Substitutions in a nanobody modelled against a tail assembly chaperone

The target was a tail assembly chaperone, with the sequence: MANPIKGEIAFDADGTPYKLVFDFNAIVAIEEEFDIKMEDLGEVMGAKASSFRKVFQIGLQRFHDDVTEEEAGDIITAVGTAEASQLITRAFQASFPATEAGNTNARPQKAKGRRTG

The starting nanobody, numbered sequentially rather than by an antibody scheme, was: QVQLVETGGGLVQTGGSLRLSCKASGRTFYLYTMGWFRQAPGKERDFVAKIDPFGISTTYADSVKGRFTISRDNASNMVYLLMNNLKPEDTAVYYCAATRSPSRSLFRESDYEYWGQGTQVTVSS

The predicted pose of the binder on its target:
Amino acid sequence: MANPIKGEIAFDADGTPYKLVFDFNAIVAIEEEFDIKMEDLGEVMGAKASSFRKVFQIGLQRFHDDVTEEEAGDIITAVGTAEASQLITRAFQASFPATEAGNTNARPQKAKGRRTG
Amino acid sequence: QVQLVETGGGLVQTGGSLRLSCKASGRTFYLYTMGWFRQAPGKERDFVAKIDPFGISTTYADSVKGRFTISRDNASNMVYLLMNNLKPEDTAVYYCAATRSPSRSLFRESDYEYWGQGTQVTVSS
Repeated sequence: MANPIKGEIAFDADGTPYKLVFDFNAIVAIEEEFDIKMEDLGEVMGAKASSFRKVFQIGLQRFHDDVTEEEAGDIITAVGTAEASQLITRAFQASFPATEAGNTNARPQKAKGRRTG
Repeated sequence: QVQLVETGGGLVQTGGSLRLSCKASGRTFYLYTMGWFRQAPGKERDFVAKIDPFGISTTYADSVKGRFTISRDNASNMVYLLMNNLKPEDTAVYYCAATRSPSRSLFRESDYEYWGQGTQVTVSS
């Protein structure tokens, strides 16, 4: 049974129960694997299926430490990629609920090449 | 190919709230950064908010920060914009936009590949 207060997300794949969580060790593993800041992770996962699969595997490590990358891929196939992506989204939101990551750099550049006096 | 359809626009008084929805077609919605833009009469299409493919990072224009919230549901191919404490200057056509571009900026109309037809939001005093 998942504990949402601890950021755990429970789901089933082909009748097997799983828990997904991005605890501190998962965050370290992600940063070491991809050499990126966490604020860039969503775009990295969107760019490459291998990155998506690896992050999913890392999120399973706390409770399912023997799941390989290929098995994580099979789990994603079983639940569907849209559902798997939503599971990751929910697990990150549960772990970092107040984040507006990078909002201090939210000065949108307006499309302008001209000034008029 | 992604098709985007916005709903939820309307007429609201100053201080009111609206929730815009954007339904995306296609099997790869989770690969896209999604954004909201708005265009007031006689003005350019301006950035409002964006959310990365997995909702890990969200970014807002300064003029809406603290009042608007972008969110997404990848299982249902939906993007939302909750707009609270609306002001007359928020009056505009609001557009949902999508891109797979690796650009880190993504604040300009030219950074986005797919667009909805827009939904009108009118805030009266």

All structures and binding outcomes here were predicted from models of the interface, and none was measured.

The first mutant, F54Y/R100->S, was a large predicted loss for binding. In the starting design, F54 of the binder's CDR2 lay against target residues G42, M45, F52, S85 and I88, and its backbone hydrogen-bonded to T89. R100 in CDR3 only grazed the target's G46. The mutant could not be placed on the target with confidence. A tyrosine hydroxyl may have been poorly tolerated in such largely nonpolar surroundings, although the two substitutions were not separated.

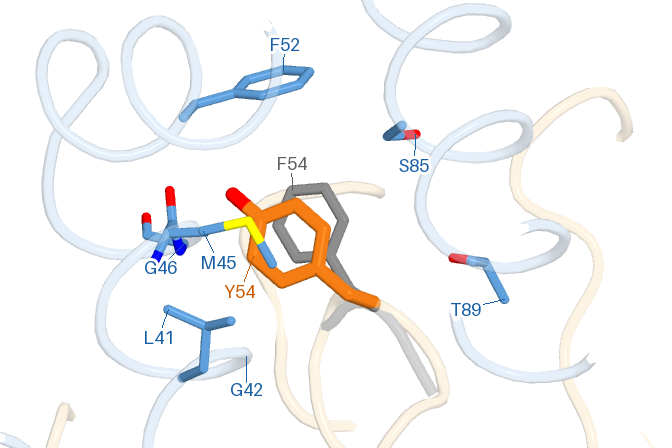
F54->Y is overlaid on the earlier pose near target residues G42, M45, F52 and S85, with the old side chain gray, the new one orange and the target's residues blue. Only one of the repeated predictions is pictured each time, with dashes for its possible hydrogen bonds; the text counts only contacts that most of the models share.

With Y30->D/P53->Q in place, the binder was predicted to fall far short of the current lead, which was still the starting design. Y30 in CDR1 had rested on the target's F52, T81 and S85, while P53 in CDR2 had covered G42, E43 and G46. No reliable pose emerged. Glycines leave a helix surface open to close approach, which plausibly suited a compact proline better than glutamine, and aspartate offered little to replace an aromatic ring. Either change could have been responsible.

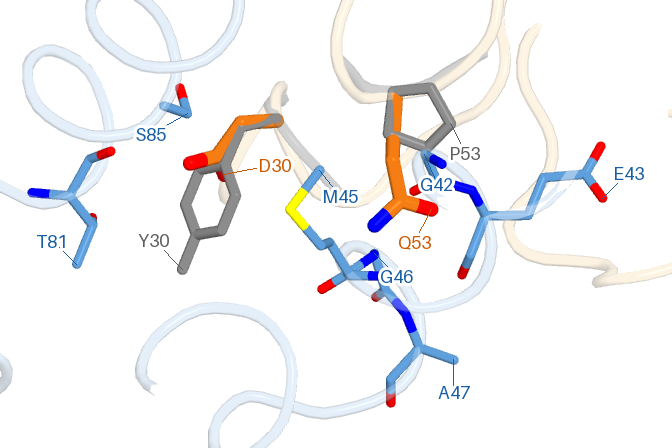
Y30->D/P53->Q is overlaid on the earlier pose, with target residues including G42, E43, G46, T81 and S85.

The predicted outcome of Y30->Q/L106->R for engagement of the target was a loss. The binder again gave up the ring that met the target's F52, while L106 in CDR3 had made only marginal contact with E43. The mutant's placement was uncertain. Because Y30 had the larger role at the interface, its removal seemed the likelier cause.

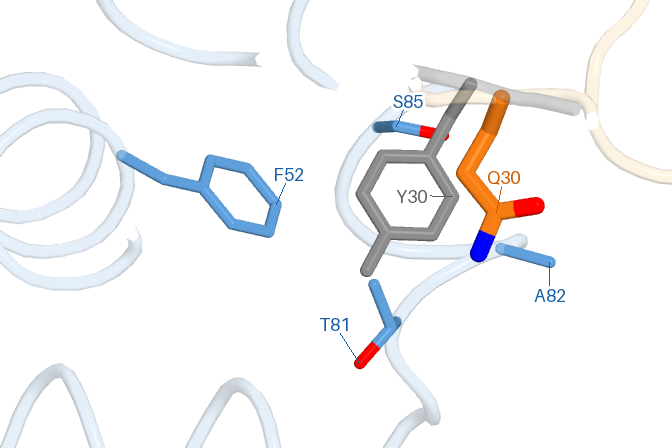
Y30->Q is shown with target residues F52, T81, A82 and S85.

T58->S, when placed in the current lead, left predicted binding about where it was. Neither threonine nor serine at this CDR2 position kept a steady contact with the target, so the missing methyl group presumably mattered little. The pose moved, and the binder's I56 exchanged its contact with the target's L41 for G42 and M45. The substitution was not retained.

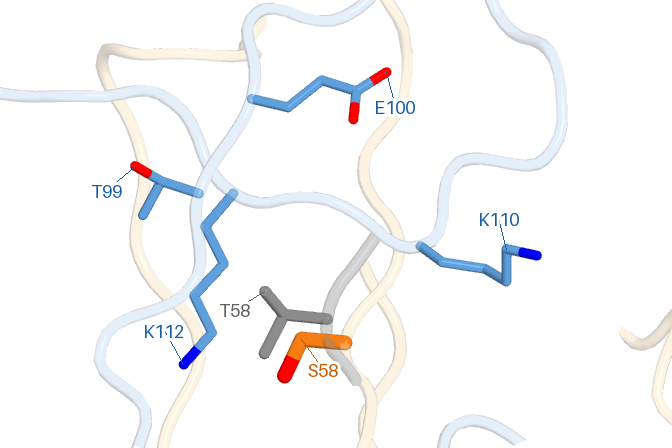
T58->S is shown with target residues T99, E100, K110 and K112.

Y30->R was a large loss for modelled binding. No dependable pose remained, and as a single substitution it isolated the importance of the binder's tyrosine. Arginine is long but flexible and charged, and probably could not reproduce the flat surface that Y30 presented to the target's F52, T81 and S85. A need for that ring would also fit the results with aspartate and glutamine.

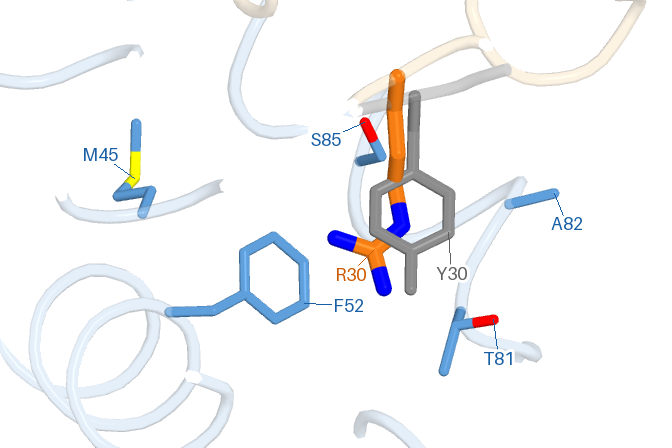
Y30->R is shown with target residues M45, F52, T81, A82 and S85.

Carrying F54->L/I56->V, the binder was expected to underperform the current lead by a wide margin. I56 had lain against the target's L41 and F92, beside the patch occupied by F54. Both replacements were hydrophobic but smaller, and the model found no convincing arrangement of the complex. This suggested that CDR2 needed enough bulk to fill the space between the target's helices, without showing which position mattered more.

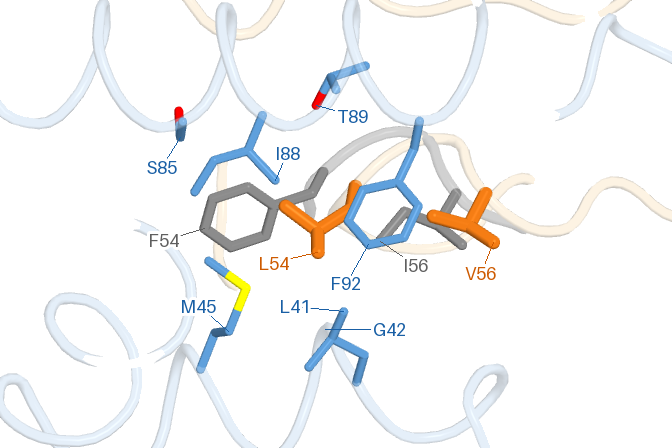
F54->L/I56->V is shown with target residues including L41, M45, I88 and F92.

For D52->E/R100->K, the computed outcome was a severe loss of engagement. D52 in CDR2 had sat against the target's G42, and R100 had been at the fringe of the site. Both charges were conserved, yet the binding pose became uncertain. The longer glutamate may have crowded the helix or approached the target's acidic E39 and E43, but a role for the binder's R100, altered in two losing mutants, could not be excluded.

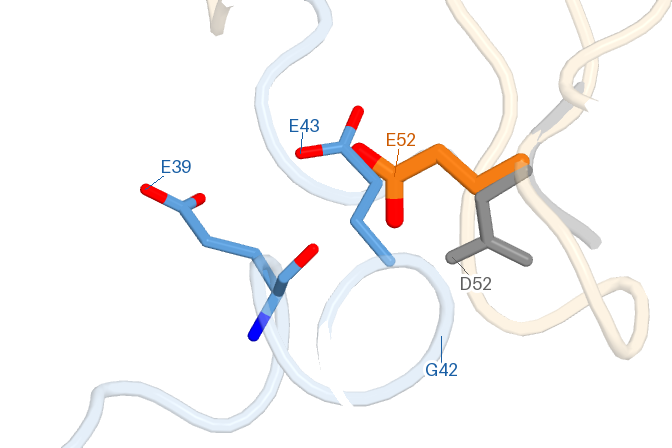
D52->E is overlaid on the earlier pose beside target residues E39, G42 and E43.

Introducing S57->A/S103->F shifted predicted binding favorably. Alanine at CDR2 position 57 kept the serine's contact with the target's E39. In CDR3, S103 had had no consistent partner, whereas phenylalanine just reached the target's E43. The pose shifted, bringing the binder's I56 against G42 and M45 and its framework residue D73 against Q86. The benefit may have come from this broader fit and could not be assigned to either substitution alone. Both were carried forward in the new lead.

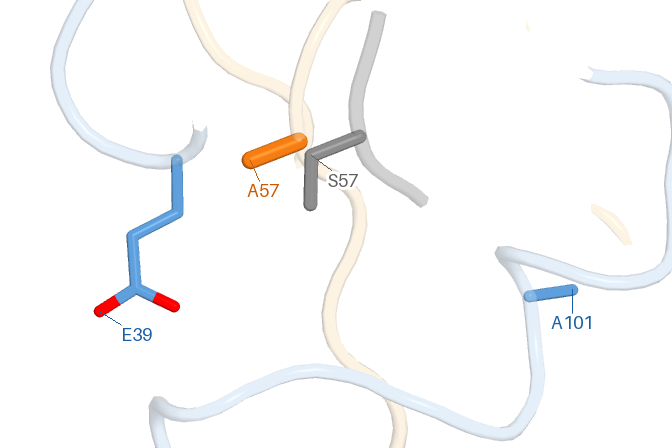
S57->A is shown with target residues E39 and A101.

P102->V was a predicted loss for binding. The CDR3 proline had only brushed the target's E43, but the valine mutant had no well-supported pose. So slight a contact did not explain the result, and the branched side chain may instead have disturbed the shape of the loop. Proline was kept.

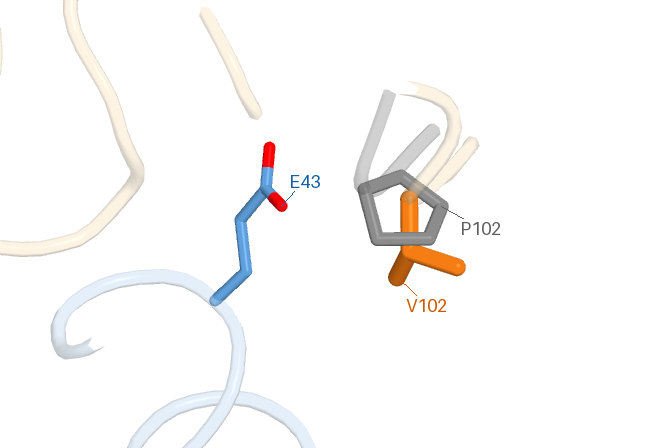
P102->V is shown beside target residue E43.

With L31->Q in place, the binder was predicted to outbind the current lead by a wide margin. Leucine at this CDR1 position had pressed against the target's G46, while glutamine hardly touched it, and no new contact accounted for the gain. A polar, flexible residue may simply have been easier to accommodate at the edge of the interface. This mutant became the current lead.

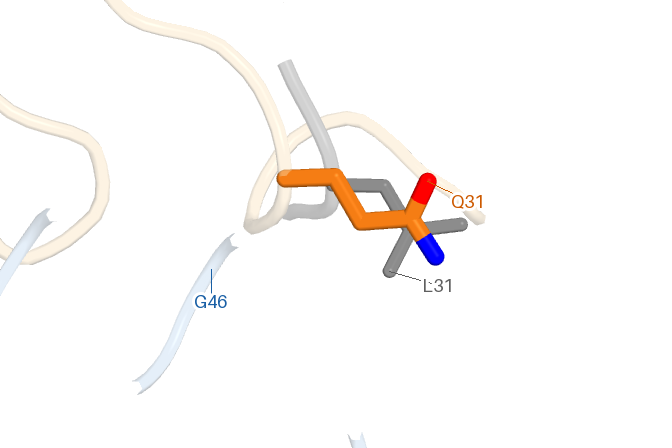
L31->Q is shown beside target residue G46.

The modelled outcome of Q31->I/F54->I for engagement was a large loss. I31 restored close contact with the target's G46, which the binder's Y30 also reached in a shifted pose. I54 held on to G42, M45 and I88, kept the backbone hydrogen bond to T89 and lay against that residue, but lost the target's F52 and S85. Loss of the aromatic pairing with F52 was a plausible cause, as was the return of a branched hydrophobic residue at position 31.

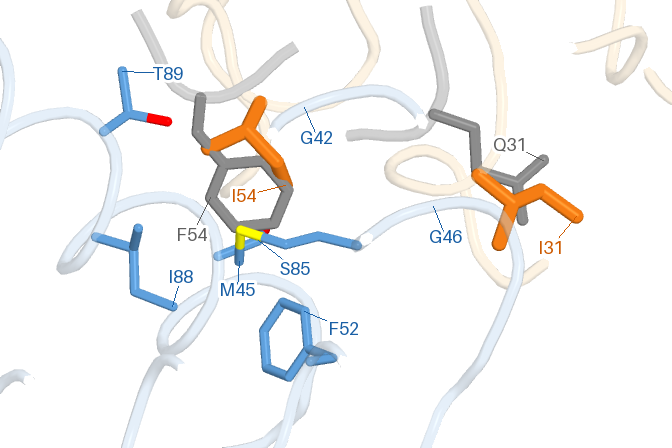
Q31->I/F54->I is shown with target residues including M45, G46, F52, S85 and I88.

F54->L/F103->Y, when placed in the current lead, moved predicted binding sharply downward. The pose shifted, and L54, like isoleucine before it, failed to reach the target's F52 and S85. In the lead, the binder's F103 had by now formed a backbone hydrogen bond to the target's E43, and with tyrosine this dwindled to a glancing contact. Both CDR2 and CDR3 thus lost contacts, and either could have contributed.

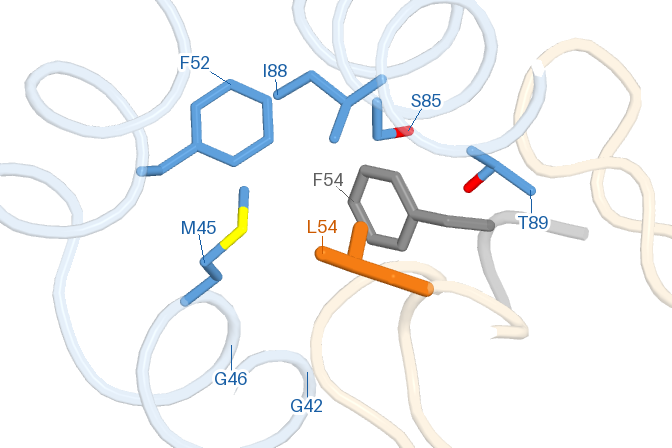
F54->L is shown with target residues including M45, F52, S85 and I88.

R27->L/P102->S was a gain for predicted binding. The binder's R27 in CDR1 had skimmed the target's T81, and leucine made no lasting contact. S102 formed a backbone hydrogen bond to the target's E43, while its neighbour S101 hydrogen-bonded to the backbone of E43 and settled against G46. Replacing proline frees a backbone amide, but valine had done so without benefit in an earlier lead, so serine's small size or polarity probably also mattered. The new contacts pointed to position 102, although it was not isolated, and both substitutions entered the current lead.

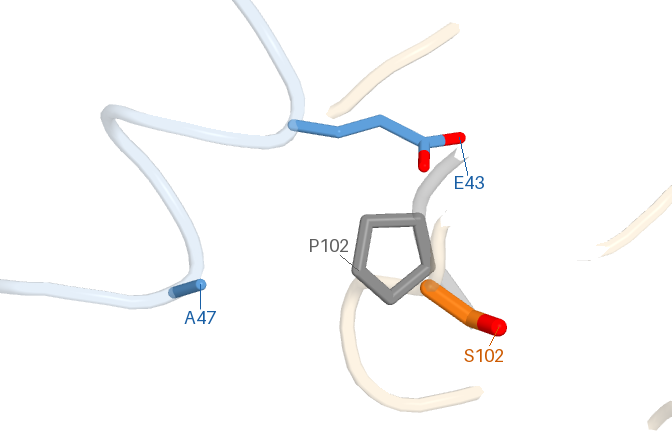
P102->S is shown with target residues E43 and A47.

With Y30->R/I56->V, the binder was predicted to trail the current lead badly. In that lead, Y30 covered the target's G46, F52, T81 and S85, and I56 touched G42 and F92. The mutant yielded no trustworthy pose. Arginine at position 30 had already been damaging alone, so the intervening gains had apparently not made the tyrosine dispensable, and the effect of valine remained unresolved.

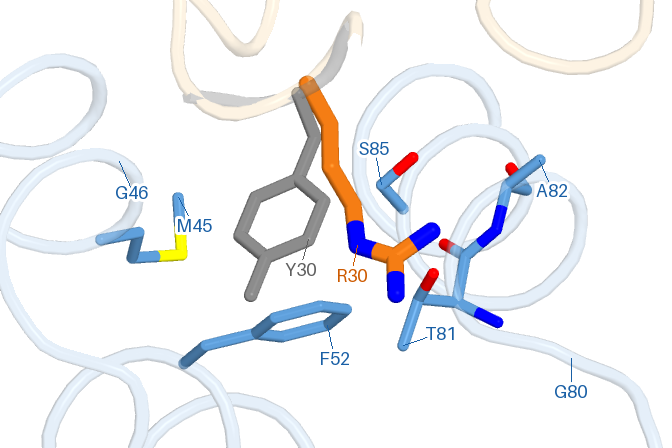
Y30->R is overlaid on the earlier pose, with target residues including G46, F52, T81 and S85.

For F54->L/T58->R, the expected outcome was a large loss of engagement. L54 retained the target's G42, M45, S85 and I88 and the hydrogen bond to T89, but again missed F52. The binder's T58 had lightly touched the target's G102 and N103, arginine was similarly peripheral at Q93 and N103, and the binder's I56 moved from G42 to L41. Every aliphatic replacement of F54 with a defined pose had lost F52, which implicated that contact, although position 54 was never changed alone.

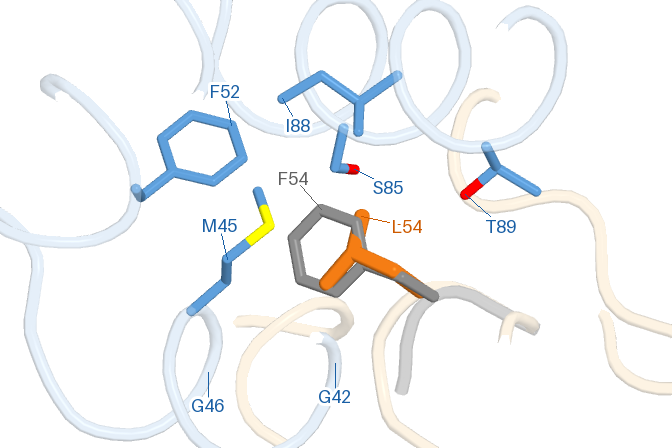
F54->L is shown with target residues including M45, F52, S85, I88 and T89.

The best design overall carried R27->L/L31->Q/S57->A/P102->S/S103->F. It had a confidently modelled interface and was predicted to bind far better than the starting nanobody. Its sequence was: QVQLVETGGGLVQTGGSLRLSCKASGLTFYQYTMGWFRQAPGKERDFVAKIDPFGIATTYADSVKGRFTISRDNASNMVYLLMNNLKPEDTAVYYCAATRSSFRSLFRESDYEYWGQGTQVTVSS

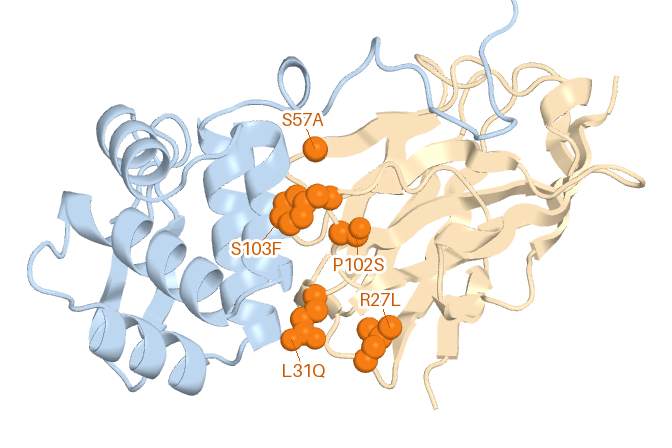
The whole final complex is shown with the target pale blue, the binder pale orange and the side chains that differ from the start as orange spheres.

The predictions favored a binder that set two aromatic rings against the target's F52: tyrosine at position 30, which also covered G46, T81 and S85, and phenylalanine at position 54, which also met M45 and I88. Around them, the binder's compact D52 and P53 fitted the helix at the target's G42, I56 reached F92, and framework N74 hydrogen-bonded to S85 and Q86. In CDR3, the favored design used small polar serines at 101 and 102 to hydrogen-bond around the target's E43, with F103 lying across D40, E43 and V44. Outlying support came from the binder's E44, in a salt bridge with the target's K112, and its K65, against T104 and N105. The models preferred glutamine to leucine at binder position 31 and tolerated serine at 58. They argued most directly against arginine at 30 and valine at 102 and, on the evidence of paired substitutions, against other polar replacements of Y30 or exchanging F54 for an aliphatic residue or tyrosine.